# Editing a minibinder against a bacterial HNH domain-containing protein

The target is an HNH domain-containing protein from bacteria.

Target sequence: MAKRKKSLKTKLKIKAITLAKLRAKERDGYICQKCDKEVSGRNCHGSHVIPVSQDGRLACDVLNIKAMCTHCHMFWWHKDPLAAQPWFKSKFPERWKYLQKERINNLKKGAIQISFYEQILEELDT

Starting binder sequence: MVKTLERIEEEHSDKRNFRALRKALLRFNWQRADHFPEFYAKARESKSFDEVLKVLREGIEKVKKQ

Predicted starting complex, target first:
Amino acid sequence: MAKRKKSLKTKLKIKAITLAKLRAKERDGYICQKCDKEVSGRNCHGSHVIPVSQDGRLACDVLNIKAMCTHCHMFWWHKDPLAAQPWFKSKFPERWKYLQKERINNLKKGAIQISFYEQILEELDT
Amino acid sequence: MVKTLERIEEEHSDKRNFRALRKALLRFNWQRADHFPEFYAKARESKSFDEVLKVLREGIEKVKKQ
Repeated sequence: MAKRKKSLKTKLKIKAITLAKLRAKERDGYICQKCDKEVSGRNCHGSHVIPVSQDGRLACDVLNIKAMCTHCHMFWWHKDPLAAQPWFKSKFPERWKYLQKERINNLKKGAIQISFYEQILEELDT
Repeated sequence: MVKTLERIEEEHSDKRNFRALRKALLRFNWQRADHFPEFYAKARESKSFDEVLKVLREGIEKVKKQ
């Protein structure tokens, strides 16, 4: 079966999200923000607070991402959002306020352009 | 925290490099995730050295009042 070529925009989006997850893990010291265990490799997840499906701009925002171990990410964050979302609000109230404001502001914006992802990649580059 | 922000200001005040100061302020925020998210957005939107310096100084003043 012939391989379909991903658009440049999609390639840059993937790169931006991947880099933002890396920066969030570094910020969190590779410690699960729920259970406080040290995590490494594939056990360390860059877990989004506002889902990618709800806001593609926040998908690349380091403040929208937290380090979580596989257990907390898969079996708590995703399985019990009614408990998990208020937990985040309680633990990170200023990040919560920022994310709610940005999510609403982003609803007013048009389609995400390639230049947005290019800017994110430049901002997150060390 | 105030010391770190003041060091960022000191390191950039002589050369006045917009992109360097902006990146430093953005990096401070995402390395310390929970302290200045509103200033993260302002720094990201800044288009000149003076704009991003104003954001940094507002951040310093907010921390001093806490």

Nothing here rests on a measurement; all structures and outcomes are computed predictions.

## Q31M

Does Q31M cost us anything in predicted binding to the target?

Result: No, it gains predicted binding. The starting design has no reliable placement on the target, whereas this candidate settles with Met31, in the binder's second helix, against target Arg27. Methionine is flexible and nonpolar, so it may suit the hydrocarbon stretch of the arginine better than glutamine's polar amide does. The edit is kept.

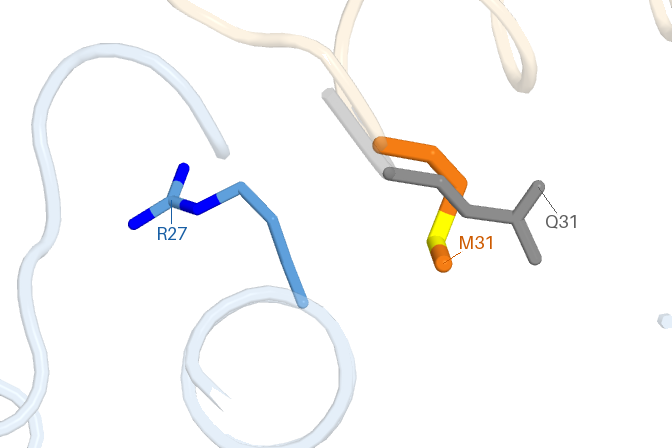
Q31M beside target Arg27, with the old side chain in gray, the new one in orange and the target residue in blue. In every panel, a dashed line is a polar contact in that particular model; only those that persist from model to model count as bonds in the text.

## K23R

If K23R were the only difference from the running best, would predicted binding remain the same?

Result: No, it would be expected to decrease. Binder Lys23, in the second helix, hydrogen-bonds to the backbone of target Glu122 and Asp125 and rests against Glu123. With arginine, the binder's position becomes uncertain. The charge is unchanged, so the broader tip of arginine may be the difficulty in this setting. Lys23 stays.

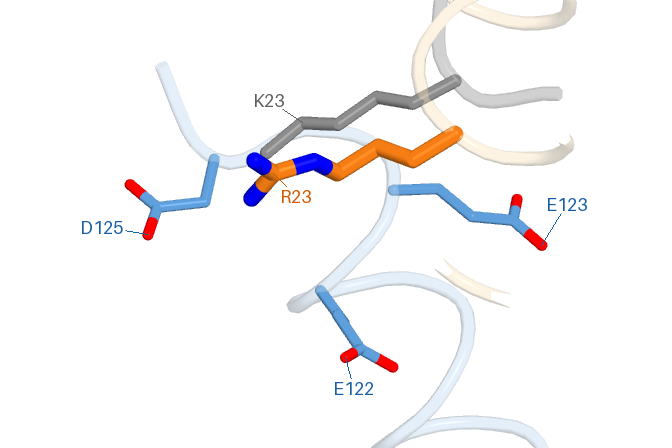
K23R with target Glu122, Glu123 and Asp125.

## W30Y

Where does the W30Y candidate land relative to the running best in predicted binding?

Result: Above it. Tyr30, in the binder's second helix, lies against target Arg23, Val62 and Leu124, just as tryptophan does. Elsewhere, binder Met31 picks up target Glu26, while binder Asp34 loses a hydrogen bond to the backbone of target Arg95. The smaller ring may fit more comfortably while still offering the valine and leucine an aromatic face. W30Y is carried forward.

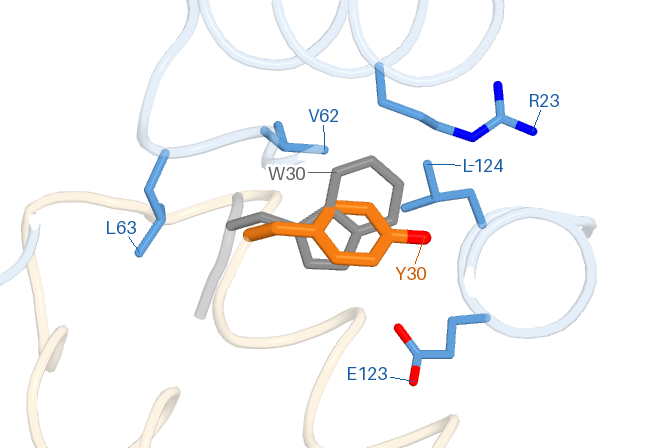
W30Y among target Arg23, Val62, Leu63, Glu123 and Leu124.

## R19P

If we swap in R19P, is the binder predicted to hold onto the target any differently?

Result: Not really; the modelled hold is about the same. Neither arginine nor proline at this second-helix position makes lasting contact with the target, which may be why so little changes. Binder Met31 loses its contact with target Arg27, at no evident cost. The running best keeps Arg19.

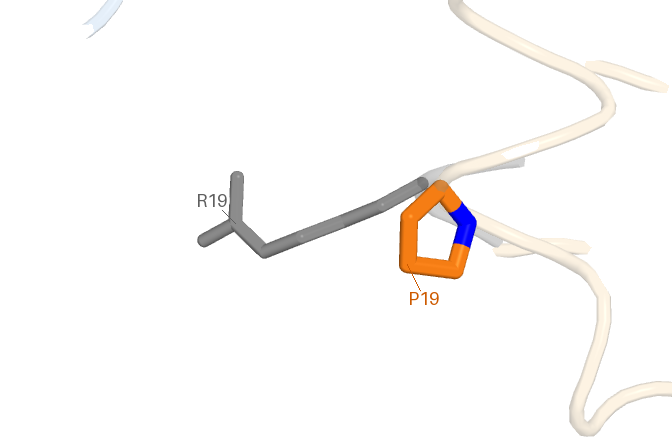
R19P, with no target residue near enough to be drawn.

## R19P and A33P

Is the candidate with R19P and A33P predicted to bind more tightly than the running best?

Result: Yes, the prediction is for tighter binding. Position 19 still has no lasting target contact. At the start of the binder's third helix, Ala33 sits against target Leu63 and Arg95, whereas Pro33 only grazes target Arg27, so the contacts do not explain the gain. Since R19P alone is neutral, A33P is the likely source, perhaps because proline's rigid ring suits the first turn of a helix. Both edits are kept.

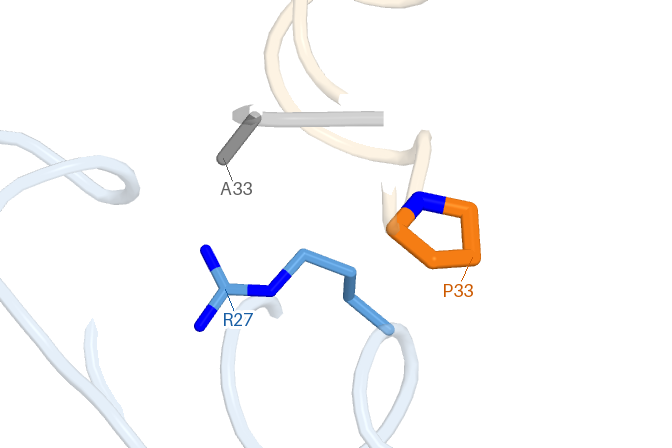
A33P near target Arg27, with the old binder superimposed on the new pose.

## L26K and E45D

In the computational model, do L26K and E45D tighten or loosen the complex?

Result: They loosen the modelled complex greatly. In the running best, second-helix Leu26 leans on target Glu123, and third-helix Glu45 just brushes target Lys109. The candidate finds no dependable docking position. Lysine might seem a natural partner for a glutamate, but leucine's nonpolar surface may matter more here. The effects of the edits cannot be separated, and both are dropped.

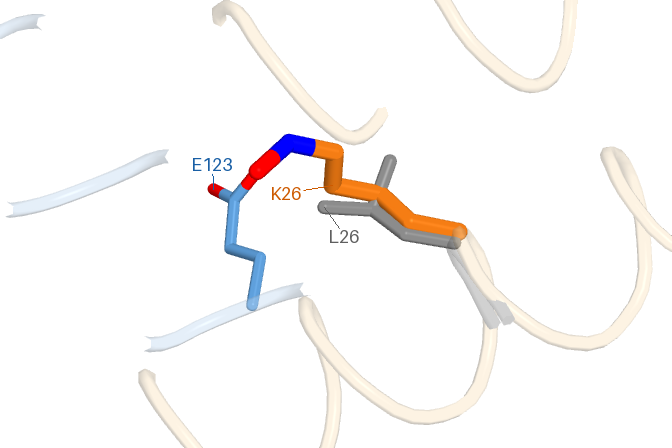
L26K next to target Glu123.

## Y40W

Does Y40W cost us anything in predicted binding?

Result: Yes, a great deal of predicted binding is lost. Tyr40, in the binder's third helix, nestles against target Leu63 and Tyr98; with tryptophan, no convincing complex forms. Both side chains are aromatic, so the larger ring system may simply be a poor match for the space. Tyr40 stays.

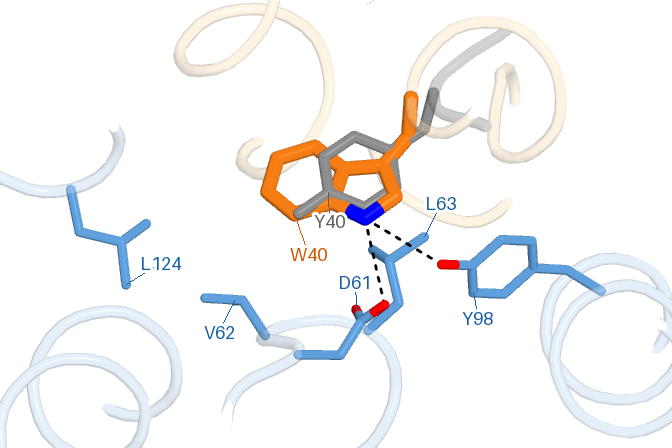
Y40W among target Asp61, Val62, Leu63, Tyr98 and Leu124.

## Y40I

If Y40I were the only difference from the running best, would predicted binding remain the same?

Result: No, it would be expected to fall sharply. Giving up tyrosine's contacts with target Leu63 and Tyr98 again leaves the binder without a clear placement. Isoleucine is nonpolar but short and branched. Taken with Y40W, this suggests a need for tyrosine's particular shape, and possibly its hydroxyl. The edit is discarded.

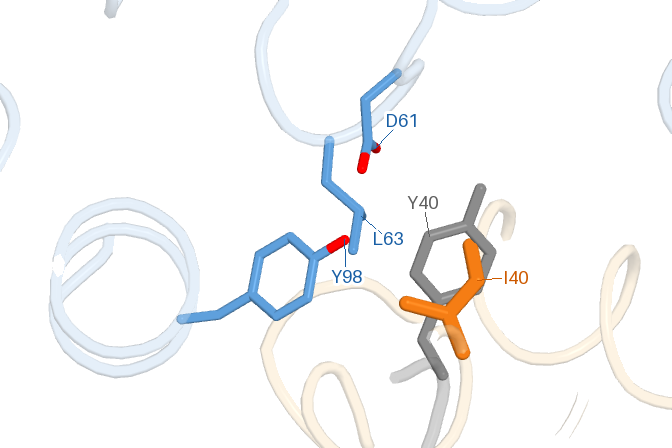
Y40I with target Asp61, Leu63 and Tyr98.

## R27W and M31D

Where does the candidate with R27W and M31D land relative to the running best in predicted binding?

Result: Far below it. In the second helix, binder Arg27 sits near the similarly charged target Arg23, and binder Met31 lies along target Glu26 and Arg27. The candidate has no trustworthy pose. Any relief from charge repulsion may be outweighed by tryptophan's bulk, or by an aspartate replacing a nonpolar contact near target Glu26. Either edit could be responsible, and neither is kept.

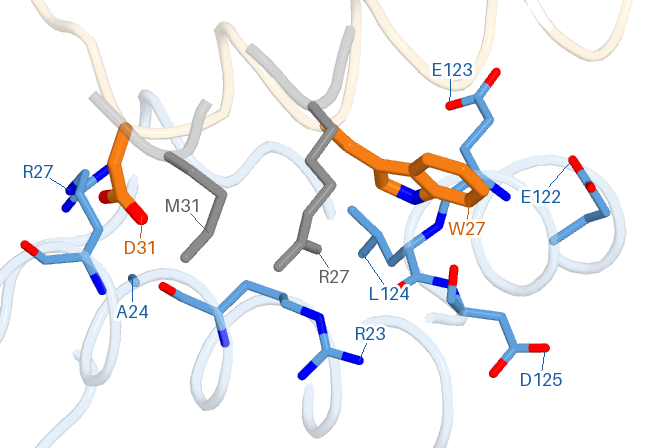
R27W and M31D overlaid on the earlier design's pose, with target residues including Arg23, Arg27, Glu123 and Leu124.

## P37A

If we swap in P37A, is the binder predicted to hold onto the target any differently?

Result: Yes, it is predicted to hold on better. Binder Pro37 meets target Glu94 and Tyr98, and Ala37 retains only Tyr98. Binder Pro33 now reaches target Leu63, while binder Met31 lets go of target Glu26. Position 37 lies further into the third helix than Pro33, so restoring a backbone hydrogen-bond donor here may help the helix form and seat itself. P37A joins the running best.

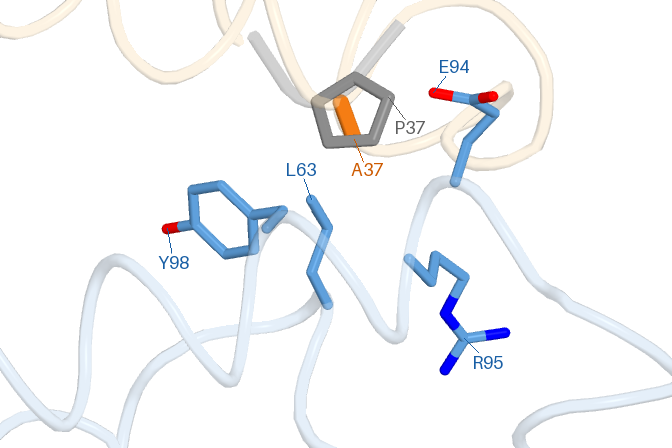
P37A with target Leu63, Glu94, Arg95 and Tyr98.

## K23R with Ala37 in place

Is the K23R candidate predicted to bind more tightly than the current running best?

Result: No, it is predicted to bind far less tightly. Binder Lys23 forms a salt bridge with target Glu122 and hydrogen-bonds to the backbone of Glu122 and Asp125. Arginine preserves the salt bridge and rests on target Glu123, but the backbone bonds disappear. Their loss may account for the drop in this version of the binder. The edit is not adopted.

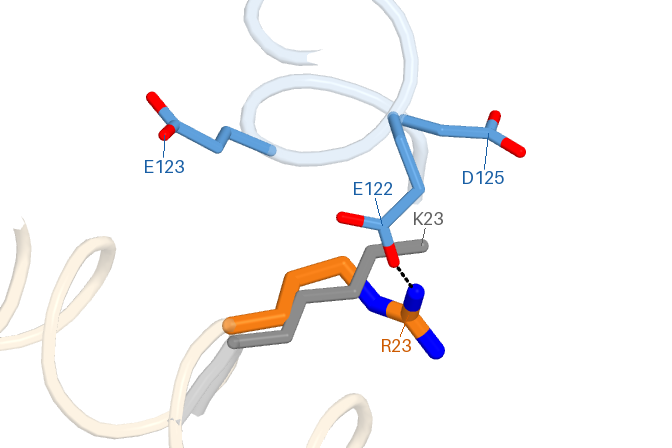
K23R alongside target Glu122, Glu123 and Asp125.

## K23R and A41G

In the computational model, do K23R and A41G together tighten or loosen the complex?

Result: They tighten the modelled complex. Binder Arg23 makes the same trade of contacts as it does alone. In the third helix, binder Ala41 presses on target Tyr98, whereas Gly41 hardly reaches it, and binder Ala37 gains contact with target Glu94.

Because K23R alone is harmful, the reversal points to A41G, either by itself or in partnership with the arginine. Removing a methyl group may let the helix settle better beside target Tyr98. Both edits are carried forward.

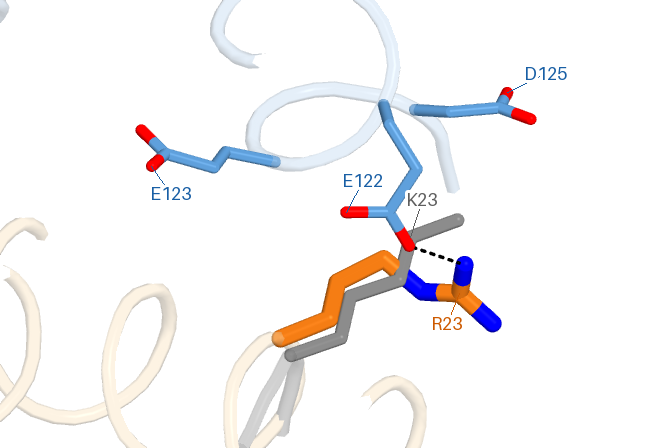
K23R shown with target Glu122, Glu123 and Asp125.

## L26Y and Y40N

Do L26Y and Y40N cost us anything in predicted binding?

Result: Yes, the predicted loss is large. Binder Tyr26 keeps leucine's contact with target Glu123 and adds Leu124. Binder Asn40 still meets target Leu63 and Tyr98, and hydrogen-bonds to the latter. Binder Arg22 shifts its packing from target Glu123 to Gln119. Target Glu94 loses binder Ala37 but gains binder Asp34, which also hydrogen-bonds to its backbone.

New contacts need not mean a better fit: extra bulk at 26, the missing ring at 40, or both may unsettle the interface. Neither edit is kept.

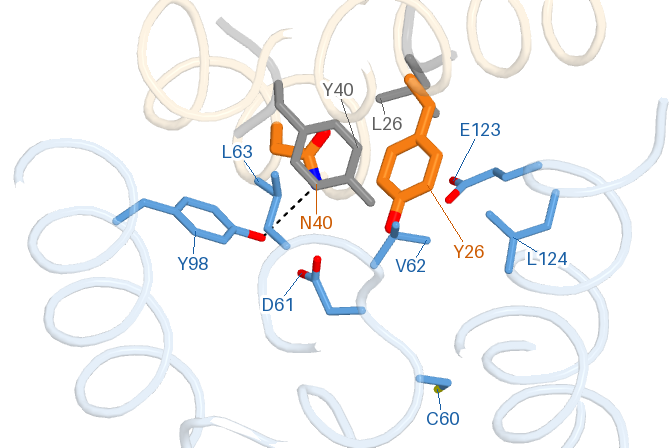
L26Y and Y40N with target residues including Leu63, Tyr98, Glu123 and Leu124.

## L26M and P33M

If L26M and P33M were the only differences from the running best, would predicted binding remain the same?

Result: No, it would be expected to drop steeply. Binder Met26 preserves the contact with target Glu123. Binder Pro33 by now tucks against target Arg27, Leu63 and Arg95, but Met33 has no stable partner. Binder Asp34 gains contact with target Glu94 and hydrogen bonds to the backbone of Glu94 and Arg95. Losing proline's compact fit is a plausible cause, though L26M may contribute. Both edits are set aside.

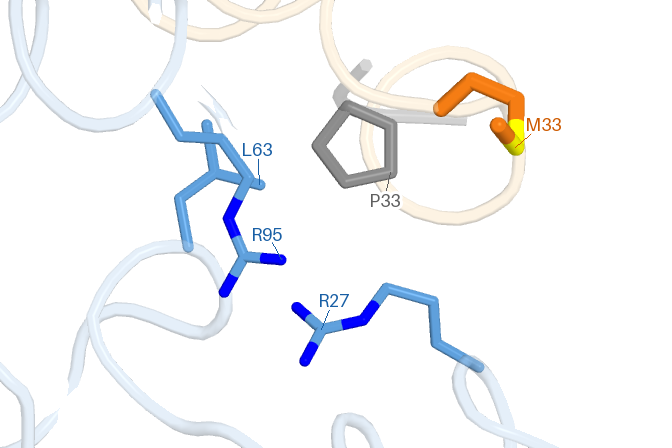
P33M with target Arg27, Leu63 and Arg95.

## L26F and Y30P

Where does the candidate with L26F and Y30P land relative to the running best in predicted binding?

Result: Far below it. Binder Leu26 normally meets target Glu123, and binder Tyr30 covers target Arg23, Val62 and Leu124; the candidate cannot be placed reliably. Proline removes the ring and may distort the second helix, while phenylalanine adds bulk a turn away. This pair cannot show which matters more, and both are dropped.

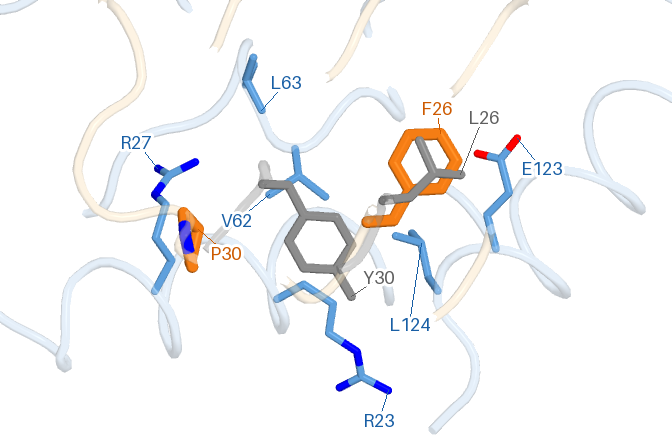
L26F and Y30P superimposed on the earlier design's pose, with target residues including Arg23, Val62, Glu123 and Leu124.

## D34Y

If we swap in D34Y, is the binder predicted to hold onto the target any differently?

Result: Yes, it loses much of its predicted hold. Binder Asp34, early in the third helix, only skims target Phe92, Glu94 and Arg95, yet tyrosine leaves the complex ill-defined. There may be no room for a ring, or the helix may miss a negative charge near its start. Asp34 stays.

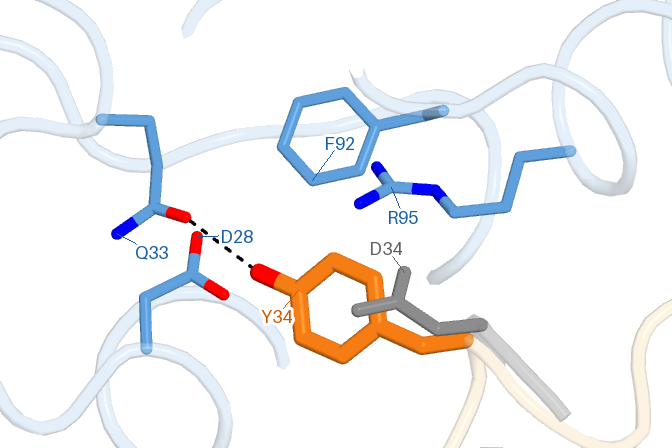
D34Y with target Asp28, Gln33, Phe92 and Arg95.

## Y30I

Is the Y30I candidate predicted to bind more tightly than the running best?

Result: No, its predicted binding is much weaker. Without its Tyr30 against target Arg23, Val62 and Leu124, the binder has no settled position. Tryptophan and tyrosine both span this patch, suggesting that it needs a broad, flat face that isoleucine lacks. The running best is unchanged.

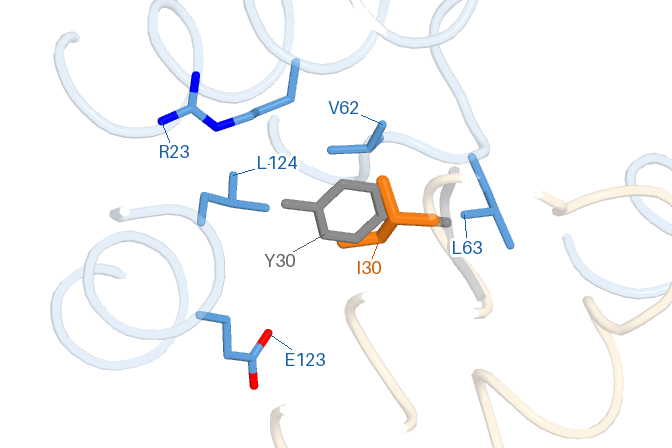
Y30I among target Arg23, Val62, Leu63, Glu123 and Leu124.

## R22M and G41V

In the computational model, do R22M and G41V tighten or loosen the complex?

Result: They loosen the modelled complex severely. Binder Arg22, in the second helix, lies against target Glu123 and forms a salt bridge with it, while binder Gly41 lightly meets target Tyr98. The candidate's pose is uncertain. Methionine cannot make the salt bridge, and valine may crowd Tyr98; either could explain the loss. Neither edit is kept.

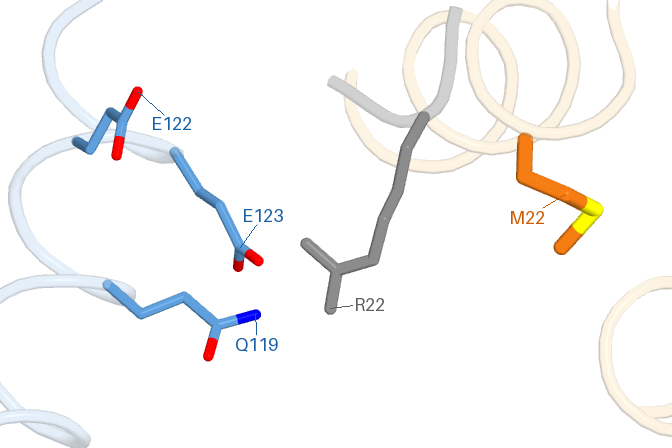
R22M with target Gln119, Glu122 and Glu123.

## L26F

Does L26F alone cost us anything in predicted binding?

Result: Yes, predicted binding falls a long way. Binder Phe26 keeps the contact with target Glu123 and adds Leu124. Binder Arg23 also reaches target Asp125, and binder Tyr40 meets and hydrogen-bonds to target Asp61. These added contacts do not explain the loss, although a rigid ring may fit less easily than leucine. Leu26 stays.

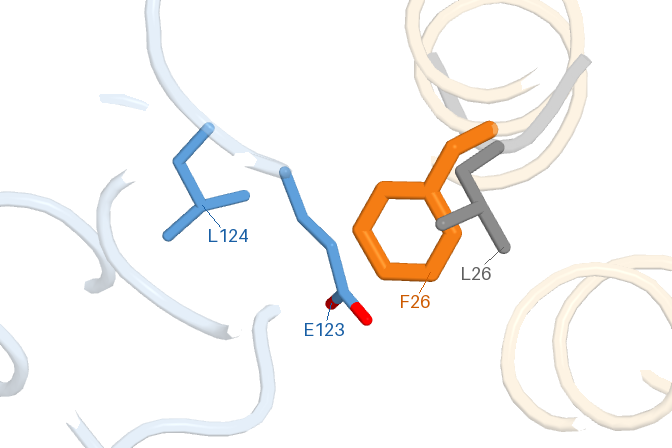
L26F beside target Glu123 and Leu124.

## The design with R19P, K23R, W30Y, Q31M, A33P, P37A and A41G

The overall best is the candidate that adds K23R and A41G to the earlier retained edits. Its interface is modelled with confidence, and it is predicted to bind far better than the starting design.

Final binder sequence: MVKTLERIEEEHSDKRNFPALRRALLRFNYMRPDHFAEFYGKARESKSFDEVLKVLREGIEKVKKQ

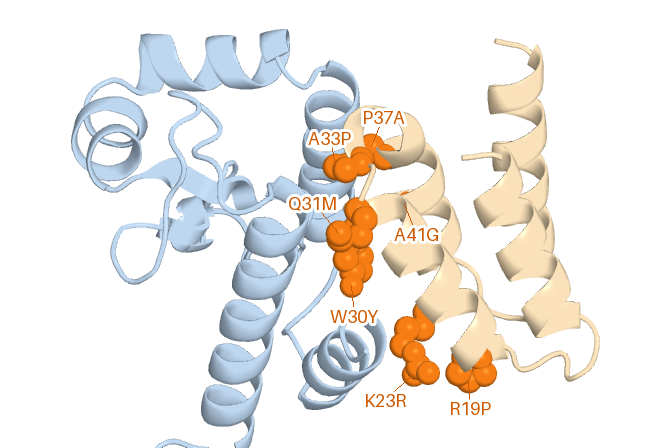
The whole final complex, with the target in pale blue, the binder in pale orange and the side chains that differ from the start as orange spheres.

## What this target wants from a binder

On the binder's second helix, the predictions favor tyrosine at 30 against target Arg23, Val62 and Leu124, a flexible nonpolar methionine at 31 along target Arg27, and leucine at 26 beside target Glu123. Positive side chains at binder positions 22 and 23 pair with target Glu123 and Glu122, though arginine at 23 comes out ahead only alongside Gly41.

On the third helix, they favor proline at 33, tyrosine at 40 against target Leu63 and Tyr98, and small residues at 37 and 41 near that same Tyr98. Binder Arg44, never edited, forms salt bridges with target Asp61 and Glu123. Binder Arg27 and Glu45 remain near like charges, target Arg23 and Glu102 respectively, and whether relieving these would help is unresolved.

The predictions argue against phenylalanine at binder position 26, tyrosine at 34, removing the ring at 30, and exchanging Tyr40 for a larger ring or a branched side chain.